# Designing a minibinder against a LytTR family regulator

The target is a LytTR family transcriptional regulator from Emticicia, possibly a single domain of the protein.

Target sequence: MNEEKIAIGARMSVDPENIVLLKANQNYTQLYLDNGRMLIVATTLKVLEQRFLTTNSFYRLDRAHMVNLSYMKNYEVNVGKVIMKNHQEISISRRRRNGFDSFLNEHYNPFNKN

Starting binder: MDEEAERRAVRAYRRFIAELAGENPNRTFEFLVDPDDLDPDDPDPGDFDPNVPFTVIERDDGQLVIIIRQR

Predicted starting complex, target first:
């Protein structure tokens, strides 16, 4: 059976369903998997963002973080804190909150049937 | 198995590995290395922190994985 895997560099591909979030670190990207593994590749988050666009659940929160919304545990709107199911917490700047809020309302609102 | 290729992989990224190990104490992580990016003639750059425990694994397609395990 063919899963739609995404090439992440070093001749490796991953199933995006297994990725909780991606974090940029210098010219490298850290991928946090749902089983607690952390993978590191020399491919930048900018490049990986383009490859992950085919998966509708990913959102670029800031320069350093792209999250899989399927693994979002909670979003504290008033303080702009995203809490992932692996317990990582990412703060969204006030500048970026409106875009994220609009994205969630359009794509993850239970009354919006797209 | 090519011990020199493994040694070159670790040396090529040693500074970044040391920084990650310092920033992520008690965490295991896997740094994926494309062997085609390694220079077989690269002179030994020297300094690697001998207290950072690592293992190098070669996968089926020749990919190298540096696994850093910390306590």
């Amino acid at each position: 059976m063919n899963e739609e895997k995404i090439a992440i560099g070093a001749r490796m591909s991953v199933d995006p369903e297994n990725i909780v979030l991606l974090k940029a670190n210098q010219n490298y990207t850290q991928l946090y998997l749902d089983n607690g593994r952390m993978l590191i590749v020399a491919t930048t988050l900018k490049v990986l963002e383009q490859r992950f666009l085919t998966t509708n659940s990913f959102y670029r929160l800031d320069r350093a973080h792209m999250v899989n919304l399927s693994y979002m545990k909670n979003y504290e709107v008033n303080v702009g804190k995203v809490i992932m199911k692996n317990h990582q917490e990412i703060s969204i700047s006030r500048r970026r909150r409106n875009g994220f809020d609009s994205f969630l309302n359009e794509h993850y609102n239970p009354f919006n049937k797209n | 198995m090519d011990e020199e290729a493994e040694r070159r992989a670790v040396r090529a990224y040693r500074r970044f590995i040391a920084e990650l190990a310092g920033e992520n104490p008690n965490r295991t992580f896997e740094f994926l290395v494309d062997p085609d990016d390694l220079d077989p003639d690269d002179p030994d750059p020297g300094d690697f922190d001998p207290n950072v425990p690592f293992t190098v694994i070669e996968r089926d397609d020749g990919q190298l994985v540096i696994i850093i395990r910390q306590r």

Every structure and outcome here is a model's prediction, and none has been tested in an experiment.

## 1. Phe16 to His

Changing the binder's Phe16 to His is predicted to reduce binding relative to the starting design. Phe16 sits in the first helix and rests against the target's Asn25, Gln26 and Tyr28, while the His variant has no reliable binding pose. Histidine keeps a flat ring but is more polar, which may suit this patch poorly. The starting design remains the parent, the best design so far.

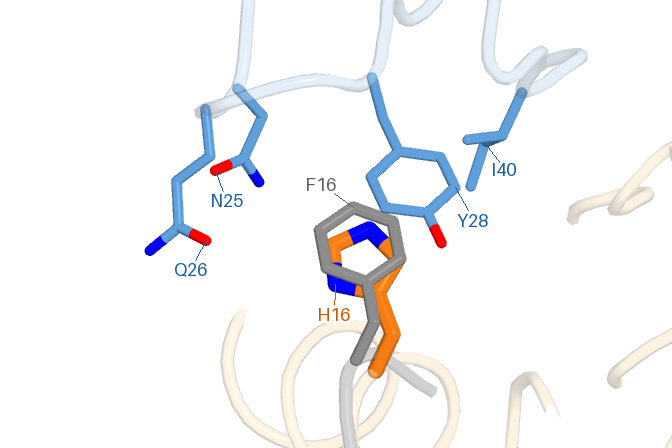
Phe16 to His, with the old side chain in gray, the new one in orange, and the target's Asn25, Gln26, Tyr28 and Ile40 in blue. Dashes in these pictures mark polar contacts in a single prediction; the text goes by what most predictions agree on, which may be fewer bonds.

## 2. Leu32 to Trp and Asp36 to Gln

Predicted affinity falls with this pair. Leu32, in the binder's first strand, lies against the target's Met12 and Val41 and makes backbone hydrogen bonds with Ile40. Asp36, in the following loop, forms a salt bridge with the target's Arg11. The variant cannot be placed with confidence. Either crowding by tryptophan or the loss of negative charge could be responsible.

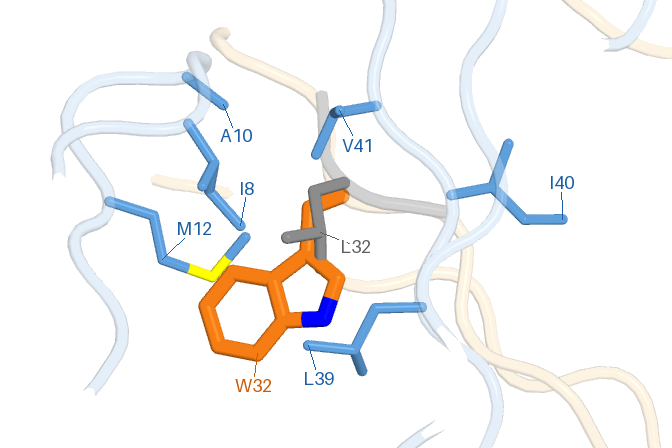
Leu32 to Trp, near the target's Met12, Leu39, Ile40 and Val41.

## 3. Leu32 to Gln and Asp61 to Thr

This variant's modelled affinity comes out behind the parent's, and its pose is uncertain. Glutamine puts a polar amide where leucine meets the target's greasy Met12 and Val41, a likely cost. The binder's loop residue Asp61 hydrogen bonds to the target's Arg11 through its backbone, and branched threonine might also disturb that geometry.

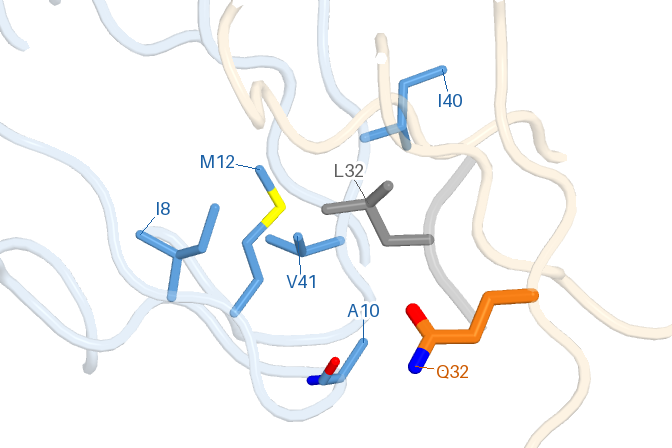
Leu32 to Gln, overlaid on the parent's pose near the target's Met12, Ile40 and Val41.

## 4. Asn24 to Glu and Phe31 to Val

With these substitutions, predicted binding goes up. In the binder's first strand, Phe31 touches the target's Tyr28 and Ile40, while the smaller valine keeps only Ile40. In the preceding loop, Asn24 grazes the target's Met38, and glutamate brushes Tyr32 as well.

These contacts do not explain the gain. Valine's preference for strands might help, but neither substitution is tested alone. Both carry forward into the new parent.

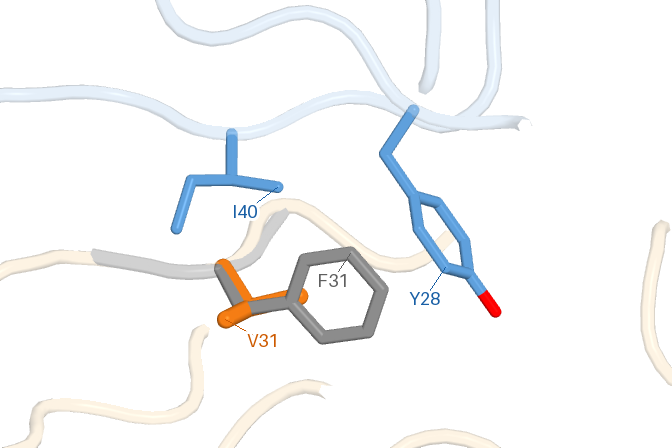
Phe31 to Val, beside the target's Tyr28 and Ile40.

## 5. Leu20 to Arg and Leu32 to Arg

Expected affinity worsens sharply, and no convincing pose emerges. In the parent, helix residue Leu20 leans on the target's Ile40, and strand residue Leu32 on Met12, Leu39 and Val41. Both substitutions bring a long, charged side chain to a hydrophobic surface, where shedding water is probably expensive.

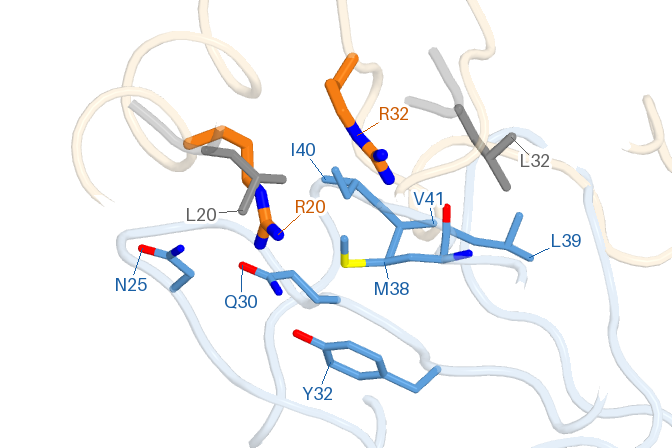
Leu20 to Arg and Leu32 to Arg, overlaid on the parent's pose near the target's Met38, Leu39, Ile40 and Val41.

## 6. Phe29 to Trp and Val33 to Trp

The predicted effect of this pair is a large reduction in binding. Both positions lie in the binder's first strand, where Phe29 covers the target's Met38 and Ile40, and Val33 only skims Ala10. The variant has no dependable pose. The bulky indole rings may not fit, either at the interface or within the binder's own fold.

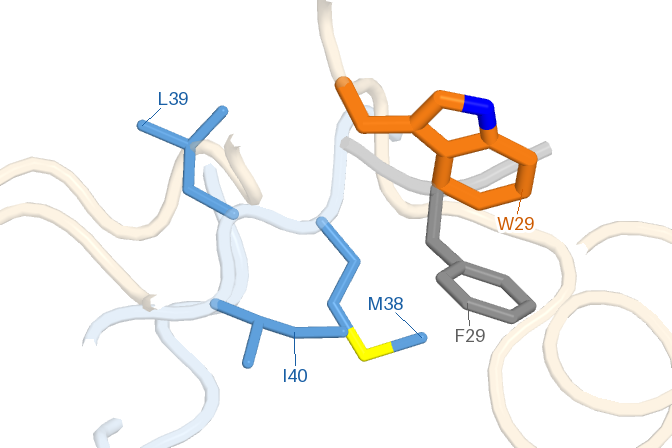
Phe29 to Trp, overlaid on the parent's pose near the target's Met38, Leu39 and Ile40.

## 7. Arg27 to Lys and Asp61 to Ala

The model marks this variant down on affinity and leaves its pose unresolved. The binder's loop residue Arg27 lies along the target's Tyr32 and Met38 and hydrogen bonds to the Gly36 backbone. Lysine keeps the charge but changes the shape of the tip. Alanine, meanwhile, removes a side chain that may steady the binder loop facing the target's Arg11. Either could account for the loss.

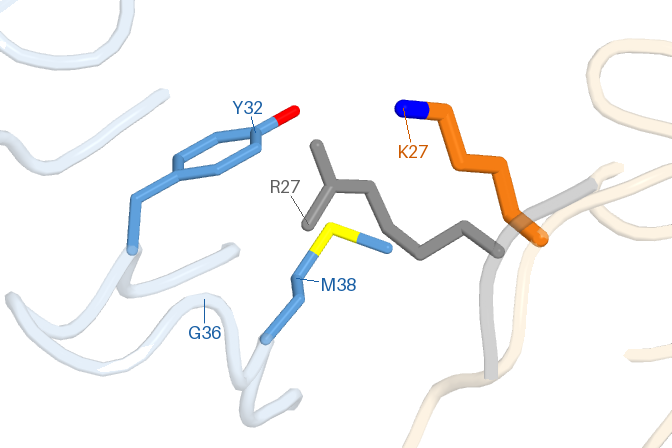
Arg27 to Lys, near the target's Tyr32, Gly36 and Met38.

## 8. Phe16 to Glu and Glu19 to Ser

Computed affinity comes out far behind the parent's, with no trustworthy pose. In this parent, Phe16 contacts the target's Asn25, Gln26, Tyr28 and Ile40, and nearby helix residue Glu19 hydrogen bonds to Gln26. Glutamate at 16 puts a charge against a partly nonpolar surface, and serine at 19 is probably too short to reach Gln26.

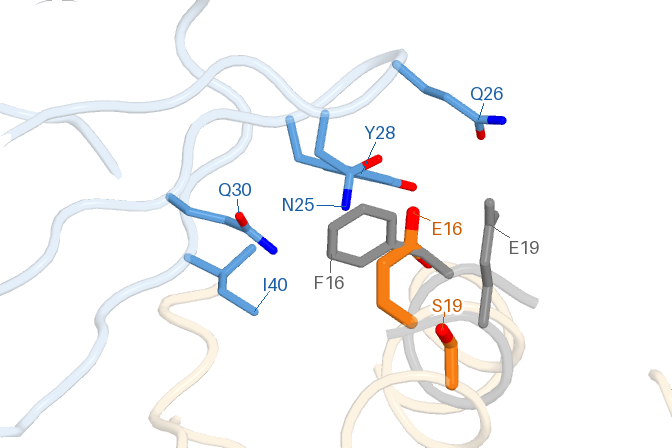
Phe16 to Glu and Glu19 to Ser, near the target's Asn25, Gln26, Tyr28 and Ile40.

## 9. Tyr13 to Phe and Phe16 to Val

Predicted binding stays about where it was. In the binder's helix, Phe13 rests on the target's Tyr28 just as tyrosine does. Val16 keeps Tyr28 but gives up Asn25, Gln26 and Ile40, and the binder's Glu19 shifts its hydrogen bond from Gln26 to Asn25.

At least alongside Phe13, position 16 manages without a ring, suggesting that nonpolar character matters more than aromaticity. The parent is unchanged.

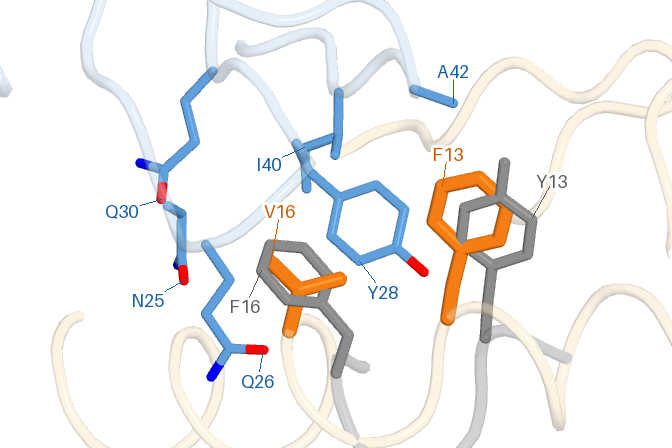
Tyr13 to Phe and Phe16 to Val, near the target's Asn25, Gln26, Tyr28 and Ile40.

## 10. Leu20 to Met

Modelled affinity is much worse, and the pose becomes uncertain. Methionine is hydrophobic like leucine, but longer, unbranched and more flexible. Since nothing else changes, this helix position appears to need leucine's compact shape, perhaps to fit against the target's Ile40.

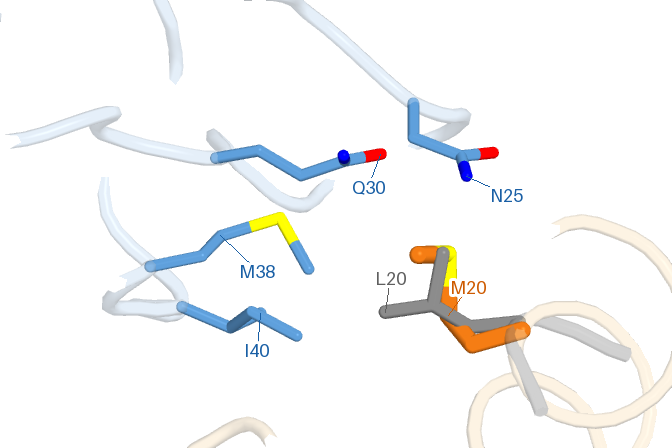
Leu20 to Met, near the target's Asn25, Gln30, Met38 and Ile40.

## 11. Glu19 to Gln

This substitution is predicted to improve binding. Gln19 keeps the helix's hydrogen bond to the target's Gln26. Elsewhere, the binder's Leu20 gains contact with the target's Met38, while its Gln63 loses a hydrogen bond to the Ala10 backbone.

A neutral amide can both donate and accept hydrogen bonds and is easier to bury than a carboxylate, which may explain the gain. Gln19 joins the parent.

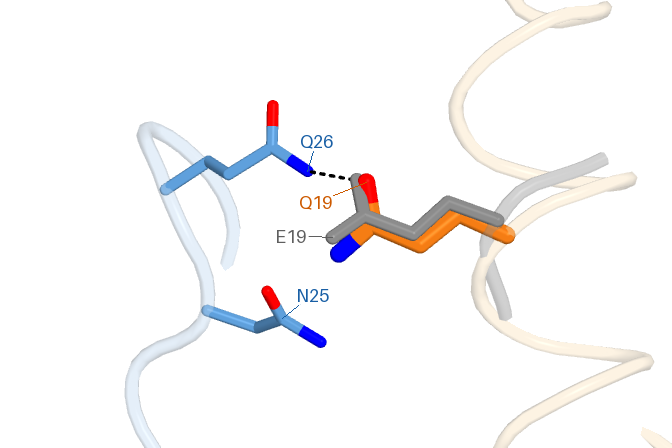
Glu19 to Gln, beside the target's Asn25 and Gln26.

## 12. Phe16 to His and Arg59 to Tyr

Predicted affinity drops steeply, and the model cannot settle on a pose. The parent's Phe16 sits against the target's Asn25, Tyr28 and Ile40, and Arg59, in the binder's second strand, against Met12. His16 has already been unfavorable alone, so the result says little about tyrosine at 59.

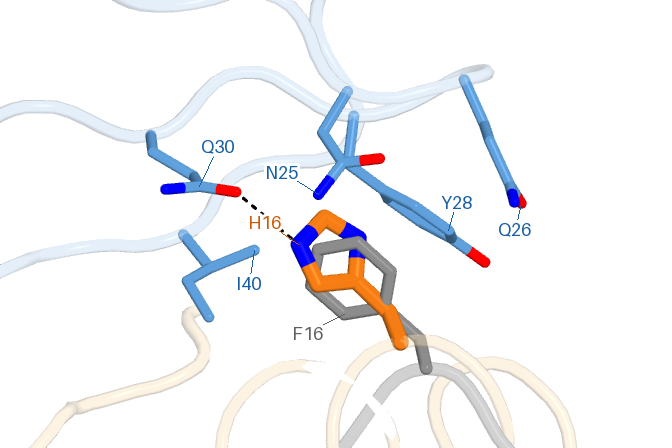
Phe16 to His, near the target's Asn25, Tyr28 and Ile40.

## 13. Asp61 to Asn and Gln63 to Thr

This variant comes out ahead of the parent in computed affinity. The binder's Asp61 has only a glancing contact with the target's Arg11 by now, whereas Asn61 hydrogen bonds with it through both residues' backbones. In the binder's third strand, Gln63 rests on the target's Ala10 and Arg11. Thr63 instead touches Ala10 and Met12 and hydrogen bonds to the Ala10 backbone. The binder's Asp34 also settles against Arg11.

Short polar side chains seem well suited to this target loop's exposed backbone, though the credit cannot be divided. Both substitutions carry forward.

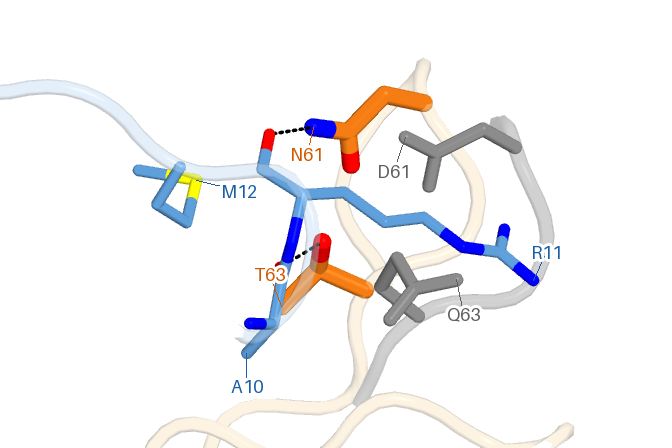
Asp61 to Asn and Gln63 to Thr, beside the target's Ala10, Arg11 and Met12.

## 14. Phe16 to His and Arg27 to Gln

Expected binding goes down a long way. His16 keeps phenylalanine's contacts with the target's Asn25, Tyr28 and Ile40 and adds a hydrogen bond to Asn25, while the binder's Glu23 loses its own bond to that residue. Gln27 retains the target's Gly36 and Met38 but leaves Tyr32.

Farther away, the hydrogen bond to the target's Ala10 backbone passes from the binder's Thr63 to Arg59, and Thr63 replaces Asp34 in packing against Arg11. These exchanges do not clearly explain so large a loss, though His16's history makes it a suspect.

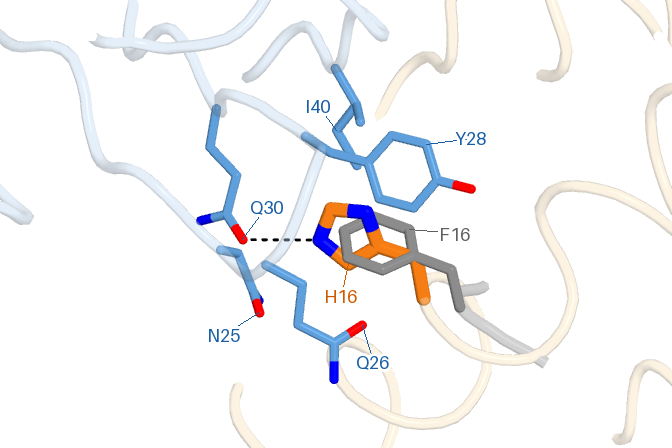
Phe16 to His, among the target's Asn25, Gln26, Tyr28 and Ile40.

## 15. Tyr13 to His and Arg27 to Gln

Predicted affinity improves. His13 keeps the helix's packing on the target's Tyr28 and adds a hydrogen bond to it. Gln27 holds on to the target's Met38 but gives up arginine's contacts with Tyr32 and Gly36, and the binder's Leu20 loses touch with Met38.

The new hydrogen bond is a plausible source of the gain, although His13 is not tested alone. Gln27 is evidently tolerated, which points further toward His16 in the previous variant. His13 and Gln27 both enter the parent.

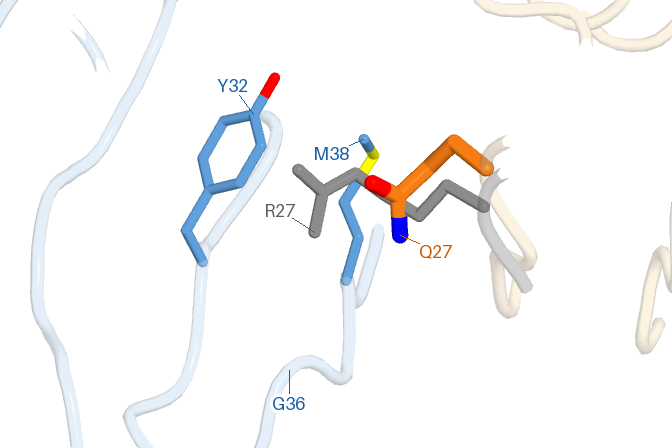
Arg27 to Gln, near the target's Tyr32, Gly36 and Met38.

## 16. Phe16 to His

On the updated parent, this substitution is predicted to reduce binding greatly. His16 still meets the target's Asn25 and Tyr28 but loses Ile40, and the binder's Leu20 comes away from the target's Gln30. Histidine reached Ile40 in variant 14, which also fared badly, so polarity seems a better explanation than that lost contact alone.

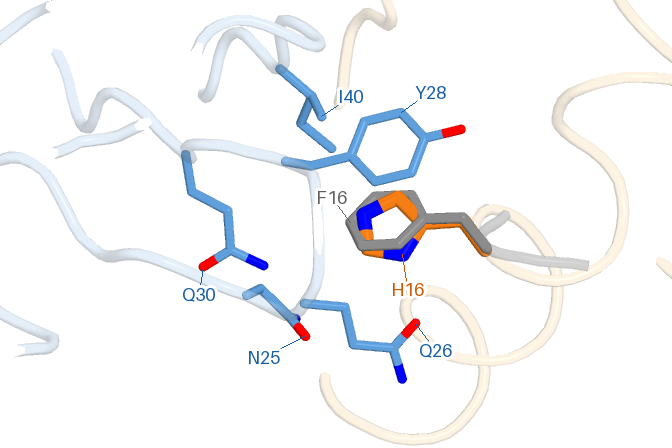
Phe16 to His, with the target's Asn25, Tyr28, Gln30 and Ile40.

## 17. Phe16 to His and Thr28 to Val

The model again puts affinity far below the parent's. The binder's loop position 28 only brushes the target's Met38, whether it is threonine or the similarly shaped valine. His16 again loses the target's Ile40, and the binder's Leu20 loses Gln30, so Val28 offers no apparent rescue.

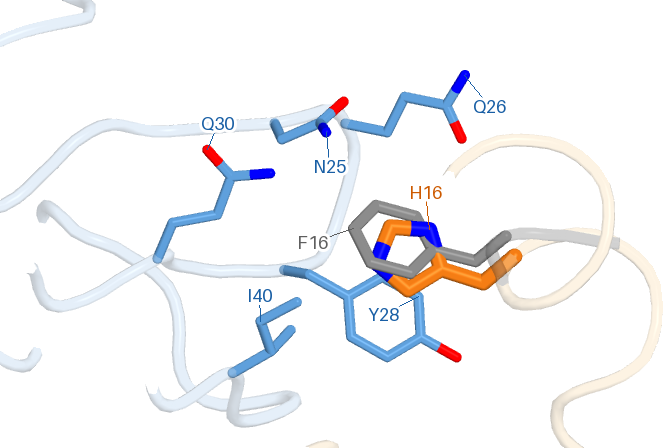
Phe16 to His, beside the target's Asn25, Tyr28, Gln30 and Ile40.

## 18. Ala12 to Arg

Modelled affinity comes out about even with the parent's. The binder's Ala12, in the first helix, just grazes the target's Tyr28, and arginine makes no lasting target contact. It probably points into solvent, where a charge costs little. The parent keeps alanine.

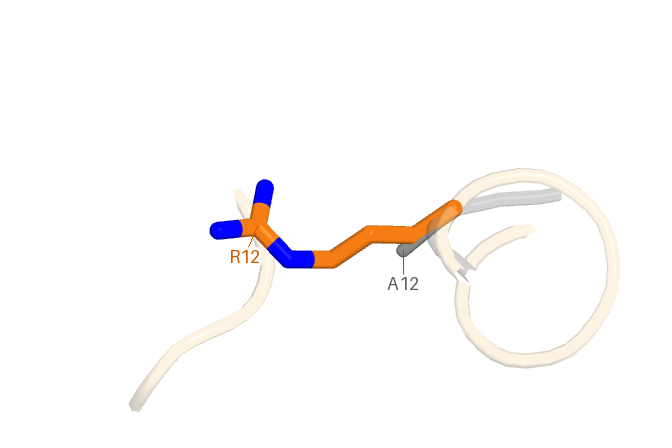
Ala12 to Arg, with no target residue close enough to be drawn.

## 19. Phe16 to His and Pro53 to Lys

Predicted binding goes down sharply. The binder's loop position 53 has no persistent target contact as either proline or lysine. His16 keeps only the target's Tyr28, losing Asn25 and Ile40, and the binder's Leu20 again parts from Gln30. His16 alone is enough for a loss of this kind, so lysine's effect is unclear.

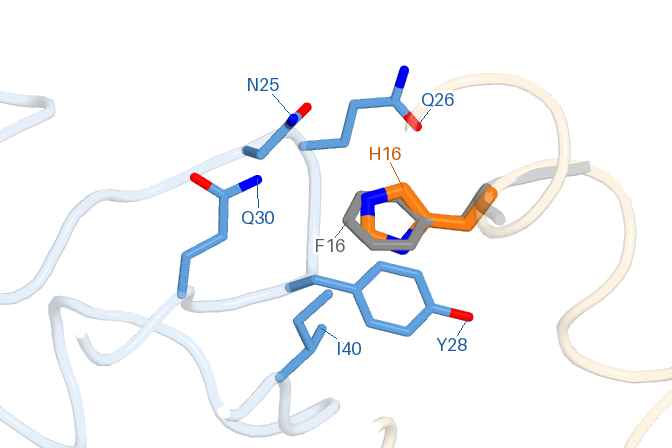
Phe16 to His, near the target's Asn25, Tyr28, Gln30 and Ile40.

## What this target wants from a binder

The best design is variant 15, which is predicted to bind far better than the starting design and has a confidently modelled interface. It carries His13, Gln19, Glu24, Gln27, Val31, Asn61 and Thr63.

Final binder: MDEEAERRAVRAHRRFIAQLAGEEPNQTFEVLVDPDDLDPDDPDPGDFDPNVPFTVIERDNGTLVIIIRQR

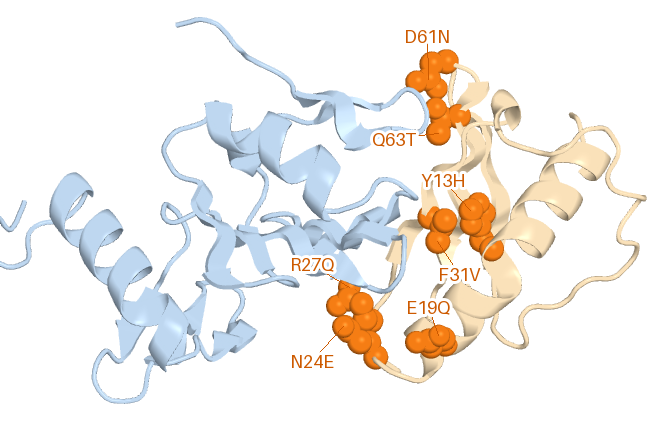
The final complex, with the target in pale blue, the binder in pale orange, and side chains that differ from the start as orange spheres.

The predictions favor a binder strand paired with the target's Met38 to Ile40 stretch through the backbones of Glu30 and Leu32. The binder's Phe29, Val31 and Leu32 cover the hydrophobic surface formed by the target's Met12, Met38, Leu39, Ile40 and Val41, while Glu30 forms a salt bridge with Arg37.

On the binder's helix, they favor a nonpolar residue at 16, against the target's Tyr28, and leucine specifically at 20, against Ile40. Polar partners surround these: the binder's His13 bonds to the target's Tyr28, Gln19 to Gln26, Glu23 to Asn25 and Glu24 to Tyr32. At the target's Ala10 to Met12 segment, the favored design pairs the acidic Asp34 and Asp36 with Arg11 and offers the short, polar Asn61 and Thr63 to the backbone.

The clearest substitutions to avoid are histidine at binder position 16 and methionine at 20, each predicted to weaken binding on its own. Paired substitutions also argue, less directly, against charge at 16 or 20, tryptophan at 29 or 33, and bulky or polar replacements for Leu32.